Designing a minibinder against cold shock-like protein CspE

A tryptophan on a β-strand, with phenylalanine and tyrosine rings nearby, marks our site on the cold shock-like protein CspE from Alphaproteobacteria. Facing it is a helical minibinder of 66 residues. Every structure and every effect on binding described here is computed, not measured.

Target sequence: MPIWGEGPTSMSDTSEVNSEEGVRTSAVVKWFNPIKGYGFVQPDDETGDAFVHVSVLEAAGHRDLPDGAIVDCEISDGAKGPTVTTIFSVTEPEGGSELAEQAEPDGPLIEGVVKFFDPNKGYGFIVPDDGGPDIFISGRVVASGGLRSLEPETKVKVGTQKGDKGPLAVVVELI

Starting binder: SNYYAEIYKKKLIKFYPEFREYFEEKGISFEEFIEDLNKMSAAQLRELYLQKKAELKAYKFEKRLQ

A model of the two together, with the target as the first chain:
């Protein structure tokens, strides 16, 4: 069982000074927290769980991972245990993906202004410039945009999907 | 739809007693949590559920390290 003495305190800094050749393997996503910027995968070869940092996902074109997804990856021994160093591909979990299909906006990004974002509750709303209904945005989507929070009245571009009570943000960028 | 809204609402409600300390640290009472959920659509509830599931898994992992 890999041992992590604390949660991640530096997401951009790695102490893997003793890494040699990584092992290419298939692993199942155990969980990933895009707000904290890390999670774990379980390799198919029954070795212990391997840590994955969001920067490795970003290098592969992903910002989040659904539970149960299959990753083709390279895992090396790090100072604090097995660590994913490279992701080559992500395959949706059995029964379809809850996250991947909702990561693509229905159309071009639209401009809006943050109404509020409450990081403790984990959501907020954006007022679109075109006068449409308020757009719901989760902390997951804010984190996937590389942001920790959104202040009221901040100008943003958002990608949306239709919701039953109005649009749902799936991507956000600062203007 | 109302059917999926109730599914995700039930999933979210179950998180509160299981992770009471987490919600109390964030200043969210059970009554406030329920009130917010009751105002949400099915799509909003699903998104919040995915959000909270990820947060609570990291919280549980970090608590074990302490």
């Amino acid at each position: 069982m890999p041992i992590w003495g604390e949660g991640p305190t530096s997401m951009s800094d790695t102490s893997e000074v003793n890494s040699e050749e990584g092992v290419r393997t298939s692993a199942v996503v155990k969980w990933f927290n895009p707000i904290k910027g890390y999670g774990f995968v379980q390799p198919d070869d029954e070795t212990g769980d391997a840590f994955v940092h969001v920067s490795v996902l970003e290098a592969a074109g992903h910002r989040d991972l659904p539970d149960g997804a299959i990753v083709d990856c390279e895992i090396s021994d790090g100072a604090k245990g097995p660590t994913v160093t490279t992701i080559f591909s992500v395959t949706e979990p059995e029964g379809g993906s809850e996250l991947a299909e909702q990561a693509e906006p229905d159309g071009p990004l639209i401009e809006g202004v943050v109404k509020f974002f409450d990081p403790n509750k984990g959501y907020g709303f954006i007022v679109p410039d075109d006068g449409g209904p308020d757009i719901f945005i989760s902390g997951r989507v804010v984190a996937s945009g590389g942001l920790r929070s959104l202040e009221p009245e901040t100008k943003v571009k958002v990608g949306t999907q239709k919701g039953d009570k109005g649009p749902l943000a799936v991507v956000v960028e600062l203007i | 739809s109302n059917y999926y809204a109730e599914i995700y609402k039930k999933k979210l409600i179950k998180f509160y007693p299981e992770f009471r300390e987490y919600f109390e640290e964030k200043g969210i009472s059970f009554e406030e949590f329920i009130e917010d959920l009751n105002k949400m659509s099915a799509a909003q509830l699903r998104e919040l559920y995915l959000q909270k599931k990820a947060e609570l898994k990291a919280y549980k992992f970090e608590k074990r390290l302490q």

Each round mutates the parent, meaning the best binder so far, and is judged against it.

1. How does E47H+L50D alter predicted recognition of the target? It is essentially unchanged. In the binder's fourth helix, His47 keeps only the target's Leu168, giving up glutamate's contacts with Phe136, Ser138 and Arg140. Asp50 trades leucine's nonpolar contacts for a backbone hydrogen bond with Arg140, which may compensate. The parent stays.

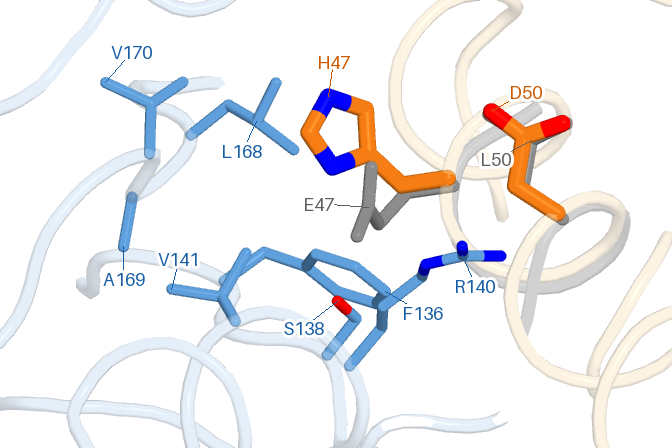
E47H+L50D near the target's Ser138, Arg140 and Leu168, with old side chains gray, new ones orange and target residues blue. These views use one predicted model apiece and draw its polar contacts as dashes; the text goes by what most predictions agree on, which may be fewer bonds.

2. Can you tell me how predicted binding shifts with K53R+F61M? Downward. In the parent's fourth helix, Lys53 pairs with the target's Asp67, and Phe61 nestles against Trp31, Tyr38 and Phe40. The variant cannot be placed reliably. Arginine keeps the charge, so the lost ring is the likelier cause.

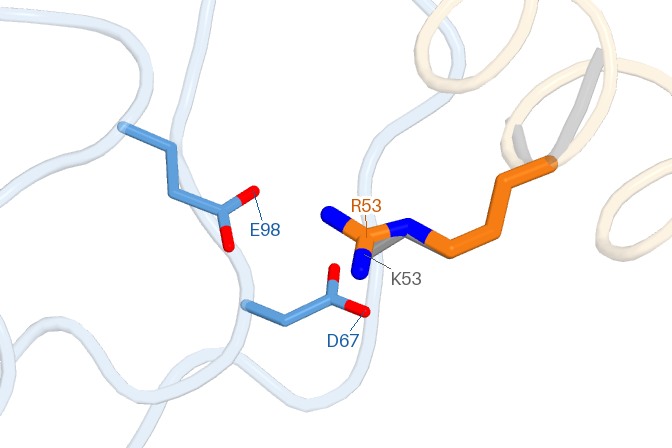
K53R, overlaid on the parent's pose, near the target's Asp67 and Glu98.

3. Is E47N+F61E predicted to bind more strongly or more weakly? Much more weakly, with no dependable pose. Asn47 cannot form a salt bridge to the target's Arg140, and Glu61 would bring a charge into its aromatic cluster. Either could hurt.

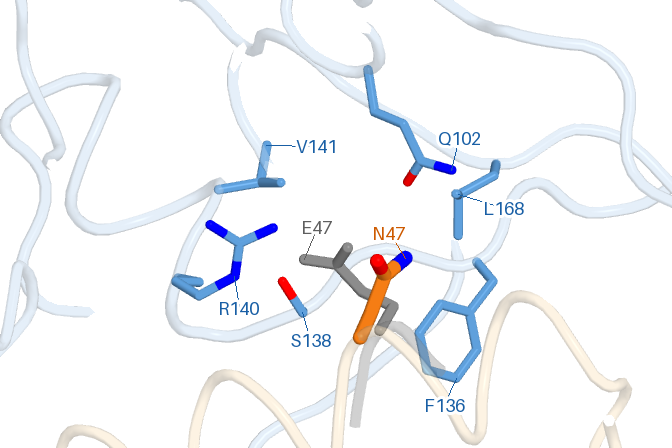
E47N, overlaid on the parent's pose, near the target's Ser138 and Arg140.

4. Does E32Y+L65H weaken the modelled interaction? Yes, greatly, and the binder's placement becomes uncertain. Glu32, in its third helix, forms a salt bridge with the target's Lys121 that tyrosine cannot make. Leu65 has no lasting target contact, so suspicion falls mainly on the lost charge.

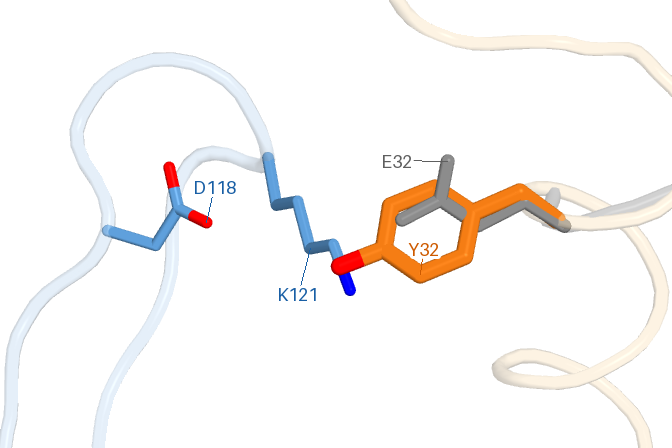
E32Y, overlaid on the parent's pose, near the target's Asp118 and Lys121.

5. Does D36E+Q44F make the binder less effective in the prediction? Yes, far less, with no trustworthy pose. The parent's Asp36, in the third helix, bonds to the target's Lys121 and Tyr123, while Gln44, in the fourth, touches Phe136. A longer acid might miss its partners, or a rigid ring might crowd the surface.

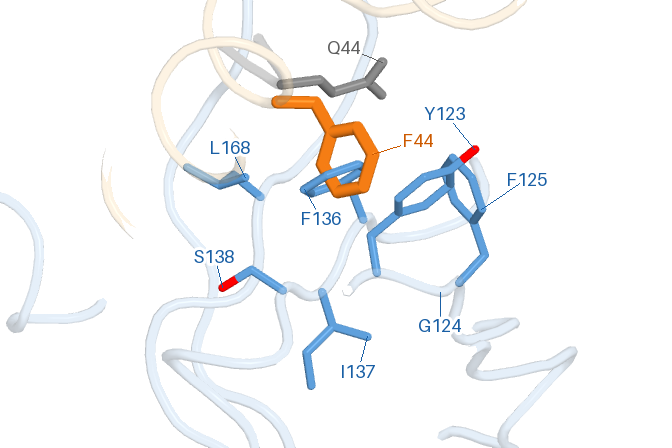
Q44F, overlaid on the parent's pose, near the target's Tyr123, Phe136 and Leu168.

6. Is K26A+E55D a better, worse or equivalent binder, as computed? Equivalent. Ala26, in the second helix, still touches the target's Asn120, so the lysine seems dispensable. Asp55, in the fourth, exchanges contact with Ile35 for a hydrogen bond to Asn33. We keep the parent.

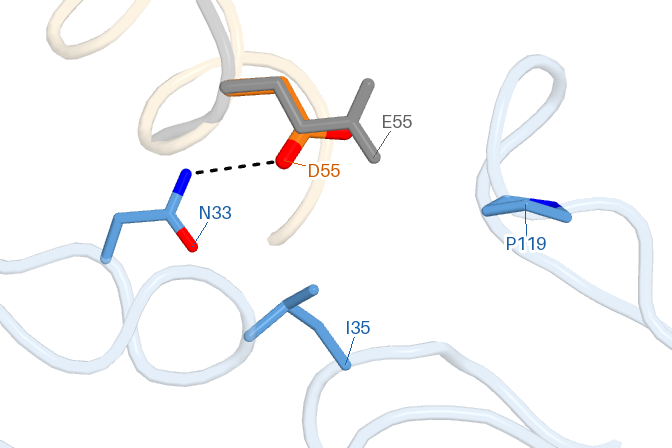
E55D near the target's Asn33 and Ile35.

7. What does K26Y+D36N do to predicted recognition? It worsens sharply, leaving no reliable pose. Tyr26 adds bulk where lysine meets the target's Asn120, and Asn36 removes a charge facing Lys121. Together with round 5, this suggests that the binder's Asp36 matters, though neither round changes it alone.

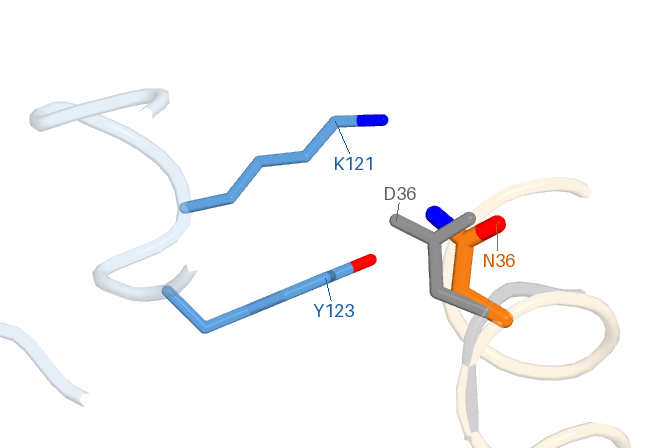
D36N, overlaid on the parent's pose, near the target's Lys121 and Tyr123.

8. Which way, if any, does computed binding move with L48F+E55Y? Steeply down. In the parent's fourth helix, Leu48 only grazes the target's Lys121 and Tyr123, and Glu55 lies against Ile35. The new rings may lack room, but without a credible pose that remains a guess.

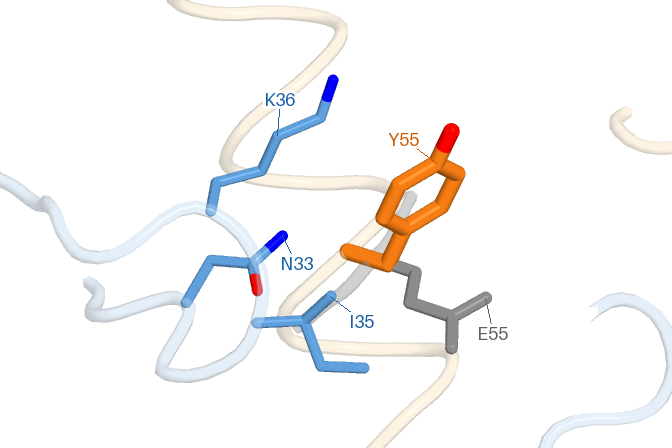
E55Y, overlaid on the parent's pose, near the target's Asn33, Ile35 and Lys36.

9. Pick the word for the predicted binding of A54S+F61Y: stronger or weaker? Stronger, by a wide margin. Ser54 keeps alanine's contacts with the target's Asn33 and adds a hydrogen bond. Tyr61 stays against Tyr38 and Phe40, though no longer Trp31. Each mutation adds a hydroxyl with little change of shape, which may suit this partly polar, partly aromatic surface. The pair shares the credit and becomes the parent.

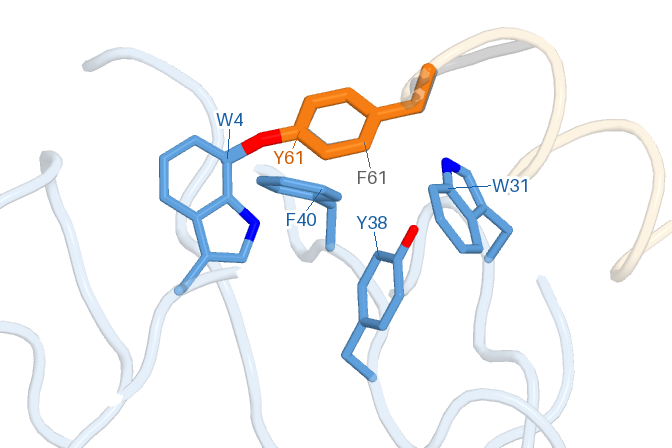
F61Y near the target's Trp31, Tyr38 and Phe40.

10. Is Q44M+Q51F expected to loosen the interaction? No, it tightens. Flexible Met44 reaches beyond the target's Phe136 to Lys165, Gly166 and Leu168. Phe51, further along the same helix, loses glutamine's hydrogen bonds to the target's backbone but covers Ile35, Gly122, Gly139 and Arg140. Glycines leave room for a ring, so better nonpolar burial is a plausible reason. Both mutations go forward.

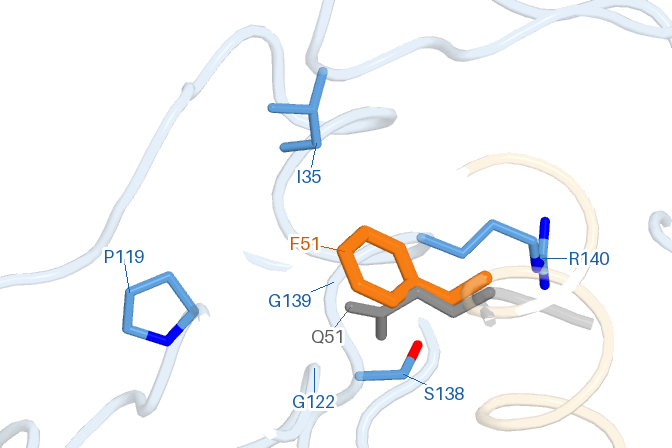
Q51F near the target's Ile35, Gly122, Gly139 and Arg140.

11. Does M40V+L48V reduce the binder's modelled effectiveness? Yes, severely. Val40, in a loop, retains the target's Tyr123 and Phe136, and Val48 now meets Phe136. Elsewhere, the binder's Ile28 and Glu32 lose their hold on Lys121. Perhaps the shorter, branched side chains change how the binder sits.

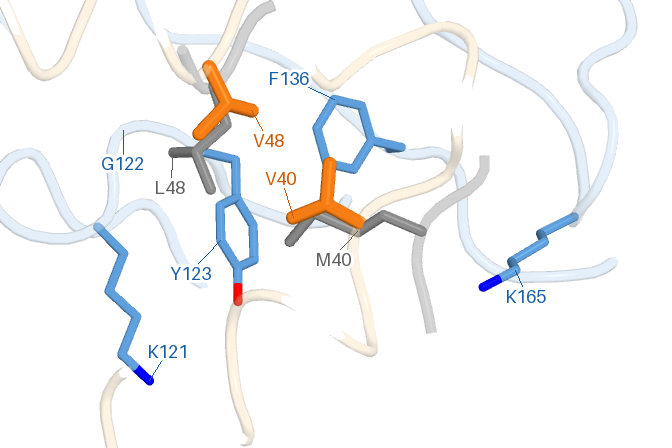
M40V+L48V near the target's Lys121, Tyr123 and Phe136.

12. How would you rate E55L+E62D as a predicted binder? Far worse. Leu55 touches the target's Lys36 but cannot make the hydrogen bond to Asn33 that Glu55 has in this parent. Asp62, near the helix's end, still bonds to Lys36 and Tyr38. The binder's Ser54 and Ala58 also rearrange around Asn33, so a disturbed polar network may be responsible.

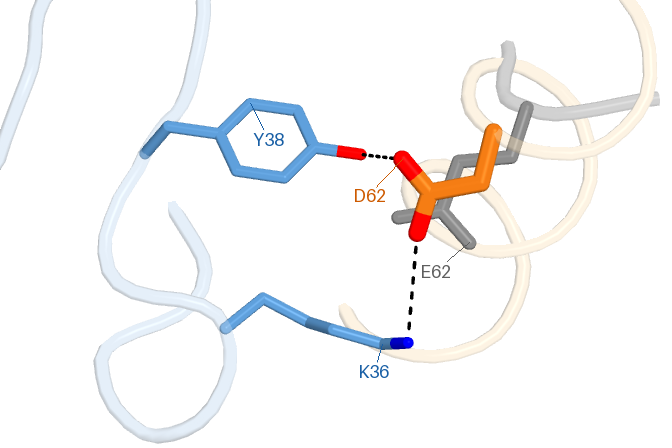
E62D near the target's Lys36 and Tyr38.

13. How does modelled recognition respond to F51W+K53H? It worsens. Trp51 keeps phenylalanine's partners and adds the target's Ala143, while His53 reduces the salt bridge with Asp67 to a hydrogen bond. The binder's Tyr61 also leaves Trp31. The extra surface apparently does not repay these losses.

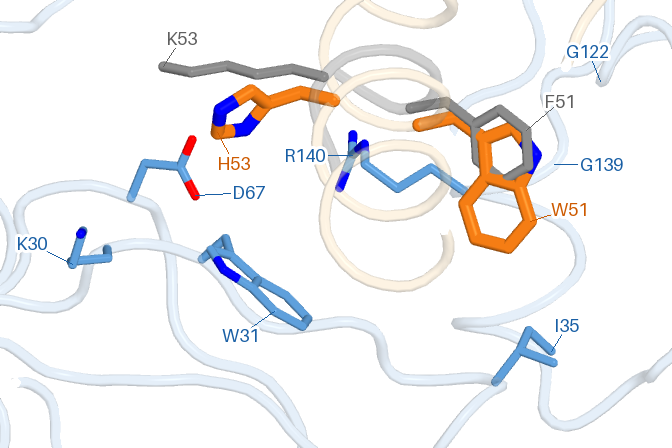
F51W+K53H near the target's Ile35, Asp67 and Arg140.

14. Can you say where predicted binding goes with M40R+E47L? Far downward, and no convincing pose emerges. Arg40 would put a charge where methionine rests against the target's Tyr123 and Phe136. Leu47 cannot bond to Ser138 or Arg140, but round 1 tolerates losing those bonds, so that alone may not explain the drop.

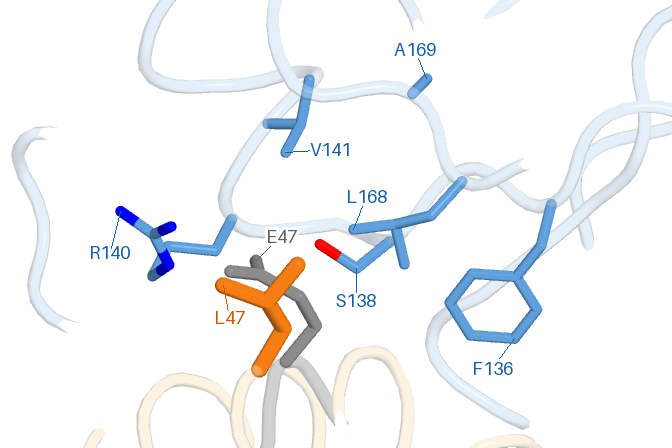
E47L, overlaid on the parent's pose, near the target's Ser138, Arg140 and Leu168.

15. Stronger or weaker: what is the prediction for M44Q+A58S? Neither; about equal. Gln44 retreats to the target's Phe136 alone. Ser58, in the fourth helix, stays against Trp31 and gains a hydrogen bond to Asn33. Loss and gain may cancel, and the parent stays.

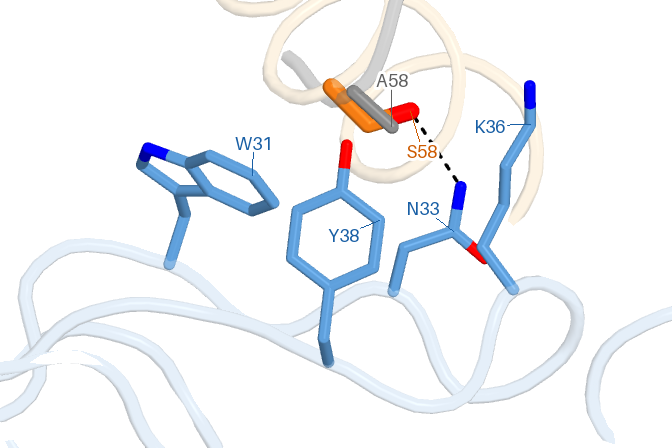
A58S near the target's Trp31 and Asn33.

16. Does K26R+A58S weaken the computed interaction? No, it tightens. Arg26 touches the target's Asn120 just as lysine does, and Ser58 again bonds to Asn33, this time with Met44 in place. That bond is the visible gain, although arginine may contribute too. This variant becomes the parent.

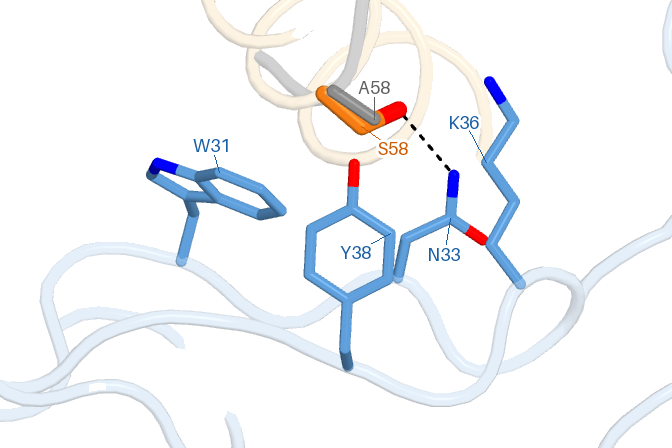
A58S near the target's Trp31, Asn33, Lys36 and Tyr38.

17. Is the binder predicted to be less effective with K53R+K57R? No, about equally effective. Both arginines keep the salt bridges to the target's Asp67, Arg57 still lies against Trp31, and Arg53 also reaches Glu98. Losses elsewhere, including the binder's Glu55 bond to Asn33, may offset the gain. The parent stays.

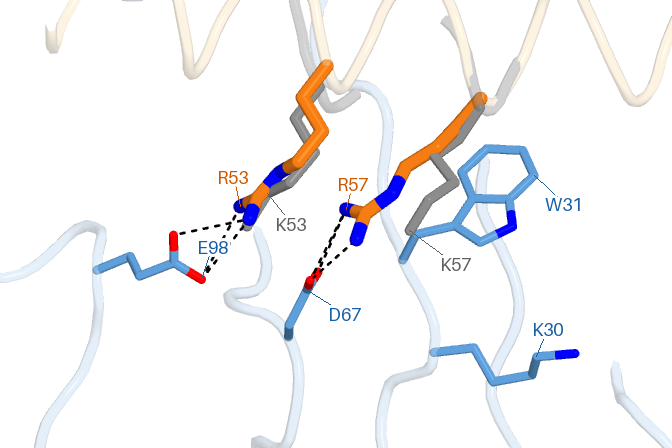
K53R+K57R near the target's Trp31, Asp67 and Glu98.

18. Is K53R+L56I better, worse or equivalent in predicted binding? Equivalent, so the parent stays. Arg53 again pairs with the target's Asp67 and Glu98, while the binder's position 56 has no lasting target contact with either side chain. Tolerance of Arg53, though in a later parent, points further toward F61M as the cause in round 2.

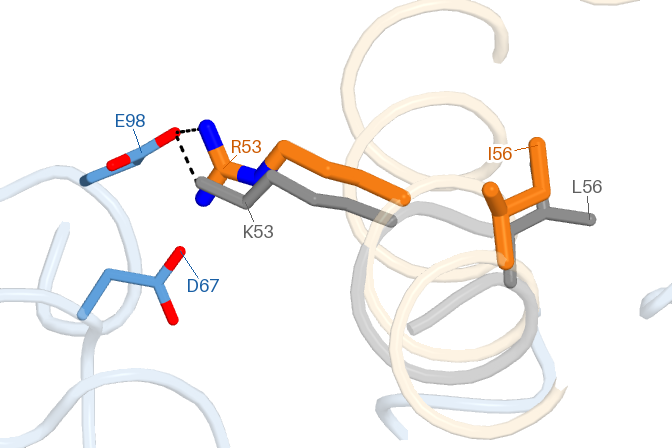
K53R+L56I near the target's Asp67 and Glu98.

The best design comes from round 16 and carries K26R+Q44M+Q51F+A54S+A58S+F61Y. It is predicted to bind far better than the starting binder, and its interface is modelled with confidence.

Final binder: SNYYAEIYKKKLIKFYPEFREYFEERGISFEEFIEDLNKMSAAMLRELYLFKKSELKSYKYEKRLQ

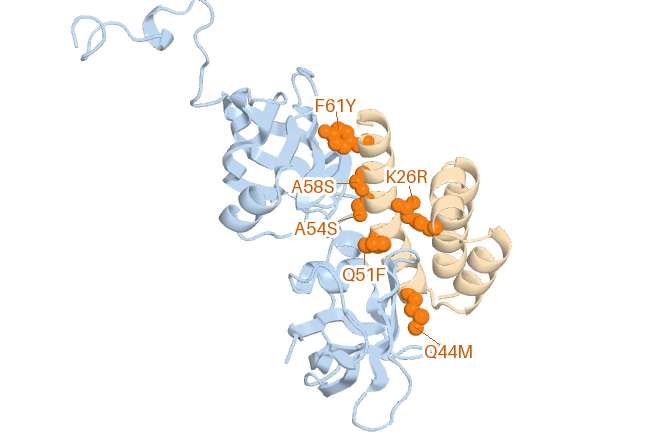
The final complex, with the target pale blue, the binder pale orange and side chains that differ from the start as orange spheres.

So what does this target want? Because the mutations come in pairs, each preference is an inference. Along the binder's fourth helix, the predictions favor an aromatic ring at 61 against the target's Trp31, Tyr38 and Phe40, and serines at 54 and 58 with an acid at 55 around Asn33. They favor phenylalanine at 51 over the target's Gly122 and Gly139, and methionine at 44 beside Phe136, supported by the binder's loop residue Met40.

Around these, they favor matched charges: the binder's Glu32 and Asp36 toward Lys121, lysine or arginine at 53 and 57 toward Asp67, and Glu62 toward Lys36. Glu47 suits the target's Arg140, though histidine is tolerated alongside Asp50. The changes to avoid, by these predictions, are removing the ring at 61, altering the acids at 32 and 36, replacing Met40 or Leu48, and putting a large nonpolar side chain at 55.